Designing a minibinder against a Mucilaginibacter membrane protein

Our target is a putative membrane protein from Mucilaginibacter.

Target sequence: MKNKIFFIPLIAVGLLQACSSSEADKGADSTEVLADNGPVAEQSNVSSPAAADTAFANKAAISGMAEVALGKMAAAKGVSAEVKNFGNMMVKDHSMANEELMGIAKNKNITLPTGLDAEHQAKSDSLSKLSGKAFDEGYIKVMKEGHNKTLAIMNQEANGGQDAELKAFAAKTAPVVKHHLDELQSMK

Starting sequence of the 65-residue minibinder: MKTFSEIYKEAKELLKEIKKDDKKYGRYMKLFEDAAKEKDYQALVIVLQLISAYLFYLKIEKENQ

Backbone model:
Amino acid sequence: MKNKIFFIPLIAVGLLQACSSSEADKGADSTEVLADNGPVAEQSNVSSPAAADTAFANKAAISGMAEVALGKMAAAKGVSAEVKNFGNMMVKDHSMANEELMGIAKNKNITLPTGLDAEHQAKSDSLSKLSGKAFDEGYIKVMKEGHNKTLAIMNQEANGGQDAELKAFAAKTAPVVKHHLDELQSMK
Amino acid sequence: MKTFSEIYKEAKELLKEIKKDDKKYGRYMKLFEDAAKEKDYQALVIVLQLISAYLFYLKIEKENQ
């Protein structure tokens, strides 16, 4: 009887076999570690976040990266002073938020995405093809749509999240996003 | 796609552009060193993005003085 019950964690390729998607990397059943066989390795100072809080952190990281990347694009390609200045504000405000989020995620063992998802990459690609006034108009539209979604995500976490630090981050960030929306709506 | 070594070199070079008495220098140096020591590719990419955005912000602040 050949059984895959031993999906040996050594499925990991390279020398870091333990980095594959196997759960056998857990200290509890990986007592083959030579070290003293404490039946369970104690984890110090780390609590597992709820799935909804982890999902929030991932969405916030992608949105923040997108706002920084598109903000730099607007600073370079925008023609109106309003669009260029808004782009500069996007880089400033969202990079500060992104740094704070990275710190929280590290303390909670949340691995953040490092690139844009398909939706935000498509928006970036579309804007990159525009120039002049068409760029300005497209940028404002994309930013309004994105900030409306981000504000909803921040409010949902602030009000309904379970992780105190991520809730506080969302509550702190929501008014910043609201201010950005108010500025965008004053641009026609 | 950039390798770990390429991202490491870029982040290290950009860090040199932040003045050592800047309020973010110590924090970004520590984030960089921790990511490098742990060989954490994702953390190193994020650190590079943070340093790059911060240098952009410093340029904007200088222009507004």

Every structure and binding effect we discuss comes from computational prediction, and none has been measured.

We begin with K24E, comparing it with the template, our best design so far and for now the starting sequence. Predicted binding is greatly diminished. In the template, Lys24 on the binder's second helix forms a salt bridge with target Glu99. The variant cannot be placed reliably on the target, probably because reversing the charge turns that attraction into repulsion.

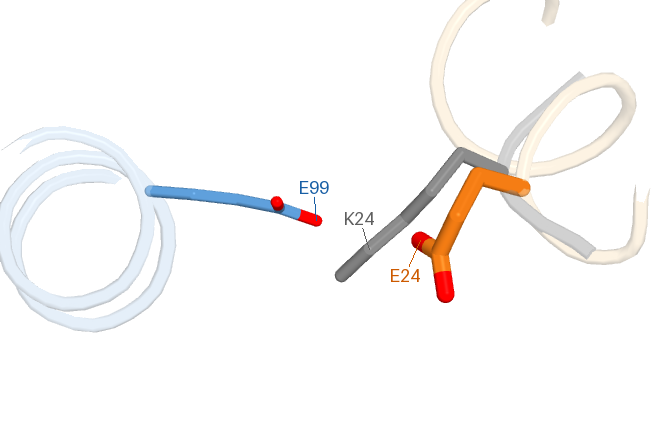
K24E beside target Glu99, with the variant laid onto the template's pose, the old side chain in gray, the new in orange and the target in blue. Throughout, dashed lines are the polar contacts of just the one model drawn; the text follows the consensus of the predictions, so the two can differ.

After F56M+I60K, predicted affinity is sharply reduced, and no dependable pose emerges. On the binder's third helix, Phe56 rests against target Lys72, Ala75 and Val91, and Ile60 against target Asn88. Trading a flat ring for a flexible chain could loosen this patch, as could charging a nonpolar position, but we cannot separate the effects.

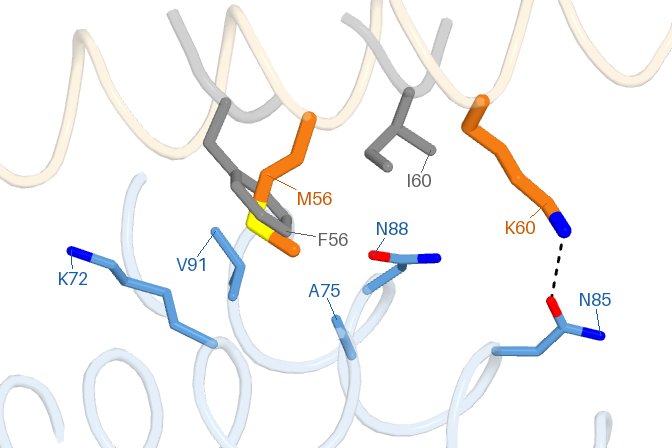
F56M+I60K with target Lys72, Ala75, Asn85, Asn88 and Val91.

L50E renders the binder far less potent in the prediction. Leu50, on the third helix, lies against target Asn98 and Glu99, whereas the variant finds no convincing pose. A carboxylate here would be costly to shield from water and would probably repel Glu99.

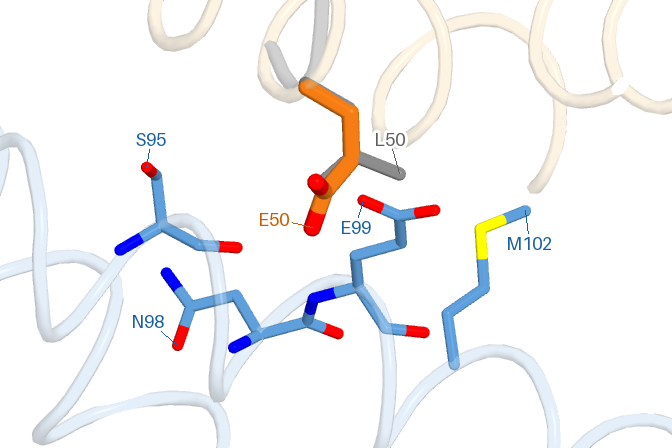
L50E laid onto the template's pose, with target Ser95, Asn98, Glu99 and Met102.

Next we examine Y28N. Modelled binding is much weakened, and the placement becomes uncertain. Tyr28, on the second helix, both leans on target Glu99 and hydrogen bonds to it. Asparagine can form hydrogen bonds too, but it likely lacks the reach and broad surface to do the tyrosine's job.

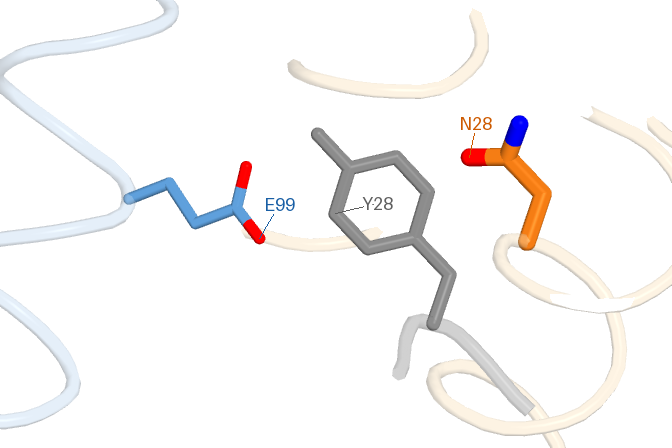
Y28N with target Glu99.

With F56V+Y57M, expected affinity falls steeply. Binder Phe56 covers target Lys72, Ala75 and Val91, while neighboring Tyr57 lies along target Lys92; without these rings, no reliable complex is predicted. Aromatic faces suit the hydrocarbon stems of lysines, so lost surface is a plausible cause, though either substitution might be responsible.

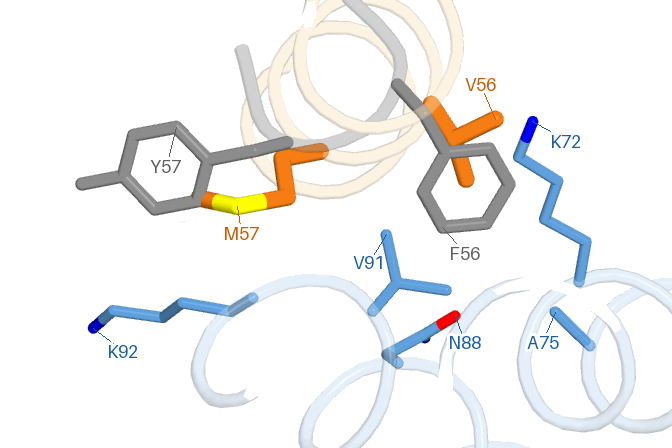
F56V+Y57M with target Lys72, Ala75, Asn88, Val91 and Lys92.

L48A makes the binder more potent in the prediction. Neither leucine nor alanine at this third-helix position keeps a consistent contact with the target, so the contacts do not explain the gain. The pose does move, and perhaps the smaller side chain lets the helices settle differently. We carry L48A forward in the new template.

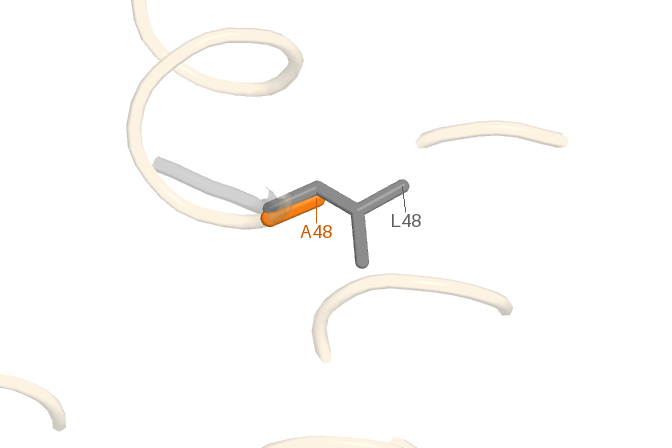
L48A, with no target residue near enough to be drawn.

Now consider K24R. Predicted binding is diminished. Arginine preserves the salt bridge that binder Lys24 makes with target Glu99, but the pose shifts. Positive charge alone is apparently not enough: the bulkier, flat end of arginine may fit less comfortably here. The template keeps its lysine.

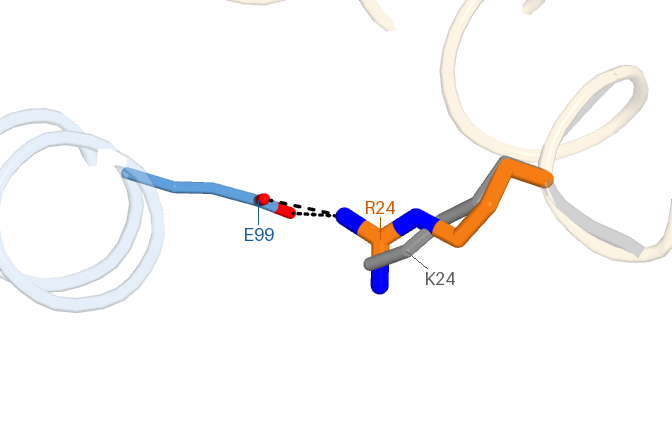
K24R and target Glu99, with the template laid onto the variant's pose.

Computed affinity after R27Q+Y41F is greatly reduced. Arg27, on the second helix, lies against target Glu99 and forms a salt bridge with it, whereas glutamine offers only a neutral hydrogen bond. Position 41, on the third helix, has no lasting target contact with either ring. The lost charge pairing is the likelier cause, although this variant does not isolate it.

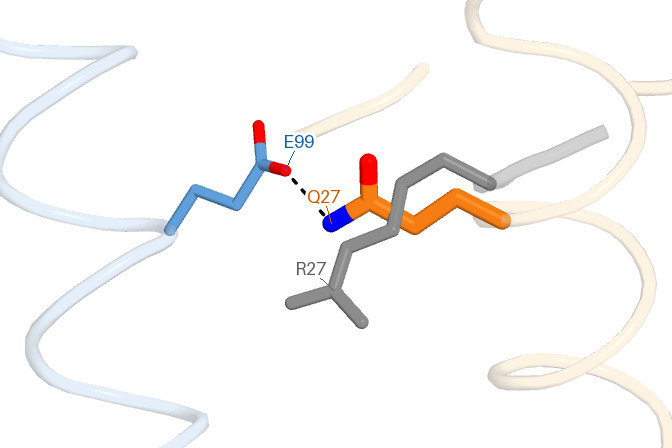
R27Q with target Glu99.

K2P+A53K leaves the binder much less potent by prediction, with no trustworthy pose. Lys2, in the binder's opening loop, has no regular target contact. Ala53, on the third helix, just grazes target Val68, Lys72, Val91 and Ser95. A long lysine there could crowd these residues and repel Lys72, though the proline may also contribute.

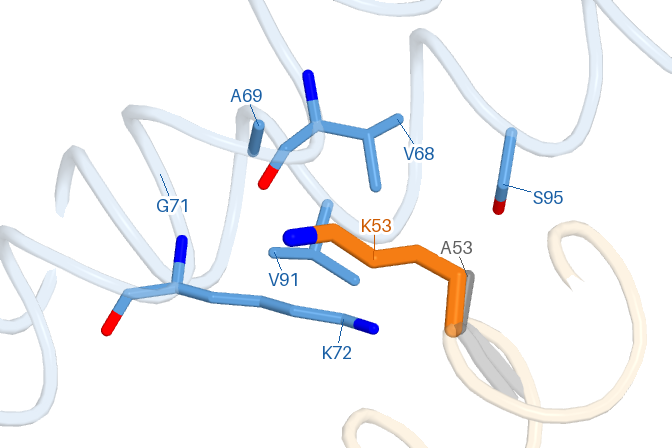
A53K laid onto the template's pose, with target Val68, Ala69, Gly71, Lys72, Val91 and Ser95.

We turn to Q42N+S52D, both on the third helix. Modelled binding is enhanced, and the pose adjusts. Like glutamine, the shorter Asn42 sits against target loop residues Thr111 and Thr114, but it adds a hydrogen bond to the backbone of target Leu112. Meanwhile, Asp52 turns serine's hydrogen bond with target Lys72 into a salt bridge. Either or both could account for the gain, and both join L48A in the template.

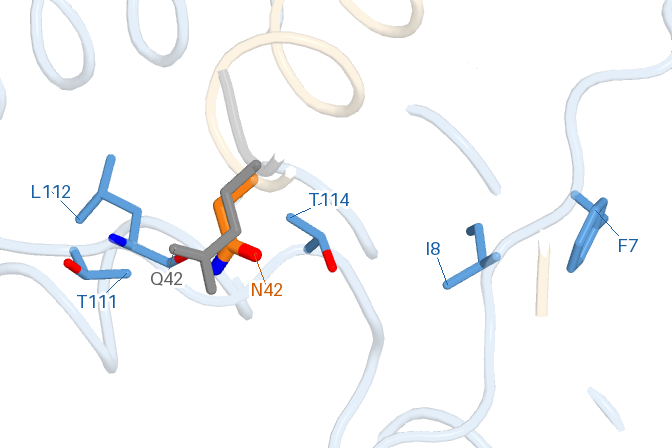
Q42N with target Phe7, Ile8, Thr111, Leu112 and Thr114.

After D34E, predicted affinity is essentially unchanged. This second-helix residue only brushes target Lys106, whether it is aspartate or glutamate. The pose moves, but the extra length brings no salt bridge, which may be why nothing is gained. We keep the template.

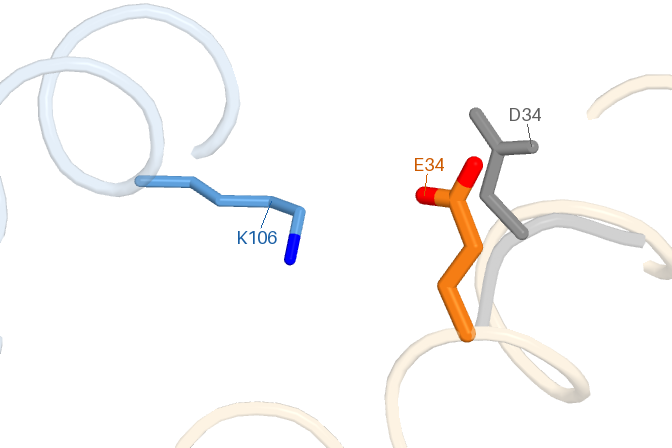
D34E with target Lys106.

A43Y+L50I, on the third helix, renders the binder neither more nor less potent in the prediction. Alanine at 43 scarcely reaches target Met102, while tyrosine lies against both Met102 and Lys106. Isoleucine at 50 keeps leucine's contact with target Glu99 but exchanges Asn98 for Met102. Binder Asp40 also gains a salt bridge with Lys106. Added contacts thus need not improve a design, and the pair is not retained. Isoleucine is tolerated here where glutamate is not, suggesting that position 50 should stay nonpolar.

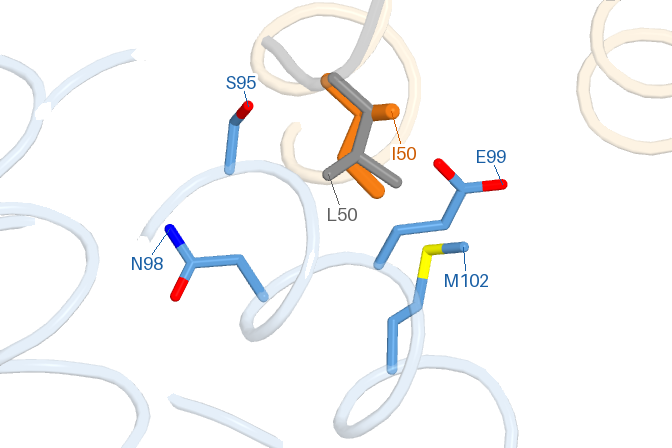
L50I with target Ser95, Asn98, Glu99 and Met102.

Here we examine V47I+Y54F, also on the third helix. Expected binding is largely unaffected, despite a shift in pose. Isoleucine at 47 meets target Met102 just as valine does, and neither ring at 54 engages the target consistently. These conservative exchanges seem to preserve the chemistry that matters, and the template stands.

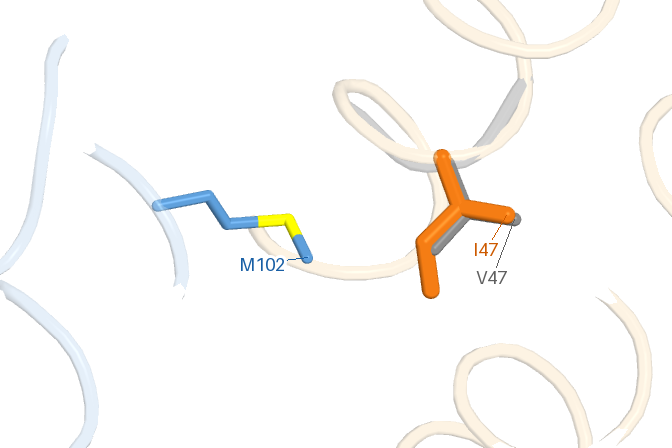
V47I and target Met102, with the template laid onto the variant's pose.

With K2A+L55A, computed affinity stays about the same. Neither position, in the binder's opening loop and third helix respectively, holds a target contact before or after. The pose shifts and binder Leu31 loses touch with target Met102, which suggests that this contact can be spared. We adopt neither substitution.

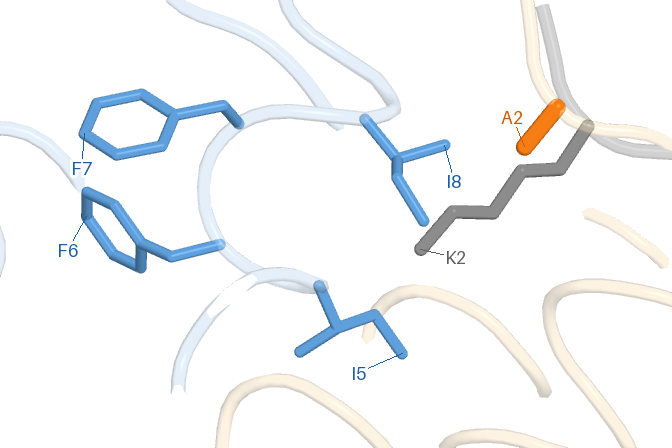
K2A with target Ile5, Phe6, Phe7 and Ile8.

L31Y leaves the binder's predicted potency much as it was. Leucine at this second-helix position contacts target Met102; tyrosine keeps that contact and also rests on target Glu99 and hydrogen bonds to it. As the pose shifts, binder Leu50 gains contact with Met102 while Val47 loses it. Gains and losses may simply cancel, and Leu31 stays.

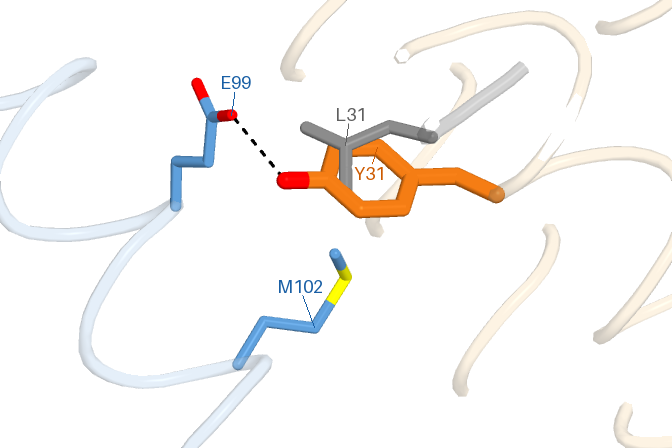
L31Y with target Glu99 and Met102.

Now we look at E10K. Modelled binding is about the same, although the pose moves. Position 10, on the binder's first helix, has no persistent target contact with either side chain. Unlike at position 24, the charge has no partner on the target, which probably explains why reversing it is tolerated. The template is unchanged.

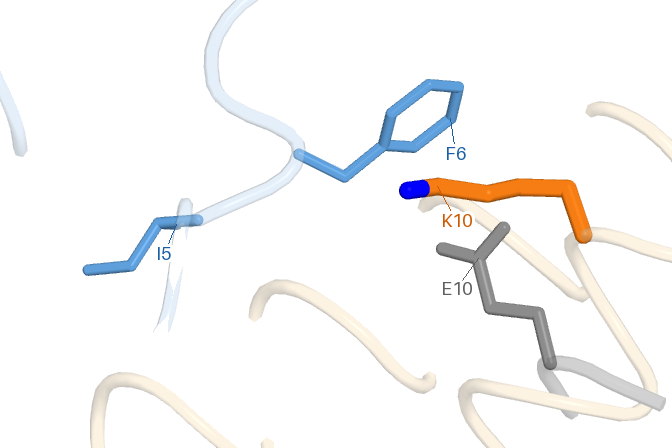
E10K with target Ile5 and Phe6.

Predicted affinity after F56E is sharply reduced. Binder Phe56 spans target Lys72, Ala75 and Val91, but in the shifted pose glutamate touches only Lys72, without forming a salt bridge. This substitution isolates position 56 and, in line with the methionine and valine variants, suggests that the patch needs a broad nonpolar ring, even with a lysine nearby.

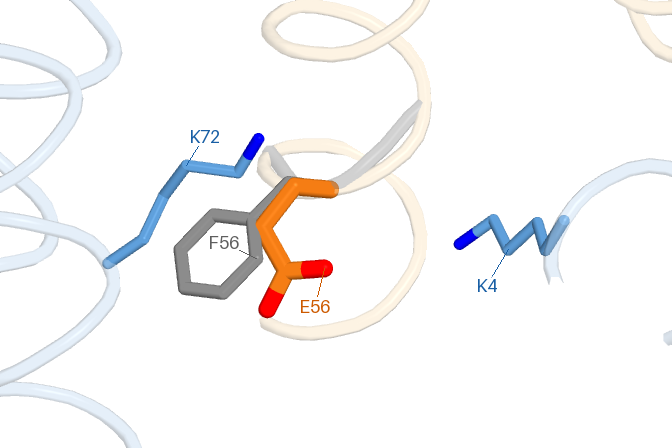
F56E and target Lys4 and Lys72, with the template laid onto the variant's pose.

The best design overall is therefore the template carrying Q42N+L48A+S52D. It is predicted to bind far better than the starting design, and its interface is modelled with confidence.

Final sequence: MKTFSEIYKEAKELLKEIKKDDKKYGRYMKLFEDAAKEKDYNALVIVAQLIDAYLFYLKIEKENQ

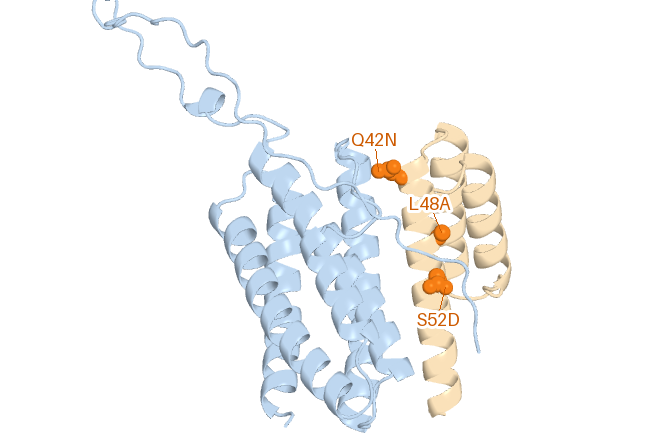
The final complex, with the target in pale blue, the binder in pale orange and the side chains that differ from the start as orange spheres.

So what does this target want? The predictions favor surrounding its Glu99 with positive charge and hydrogen bonding from the binder's second helix: lysine in preference to arginine at 24, tyrosine at 28 and probably arginine at 27. Nearby, they favor a nonpolar residue at binder position 50. Binder Leu31, Ile46 and Val47 cover target Met102, with some latitude at 31 and 47, and binder Glu38 pairs with target Lys106, though Glu38 and Ile46 are untested.

Along the third helix, the predictions favor phenylalanine at 56 against target Lys72, Ala75 and Val91, and alanine at 48, away from the interface. They also favor the combination of Asn42, bonded to the target's loop backbone, and Asp52, paired with target Lys72. With less certainty, they support keeping binder Ala53 small, Tyr57 aromatic and Ile60 nonpolar. What they disfavor is negative charge at 24 or 50, beside target Glu99, and giving up the rings at 28 or 56.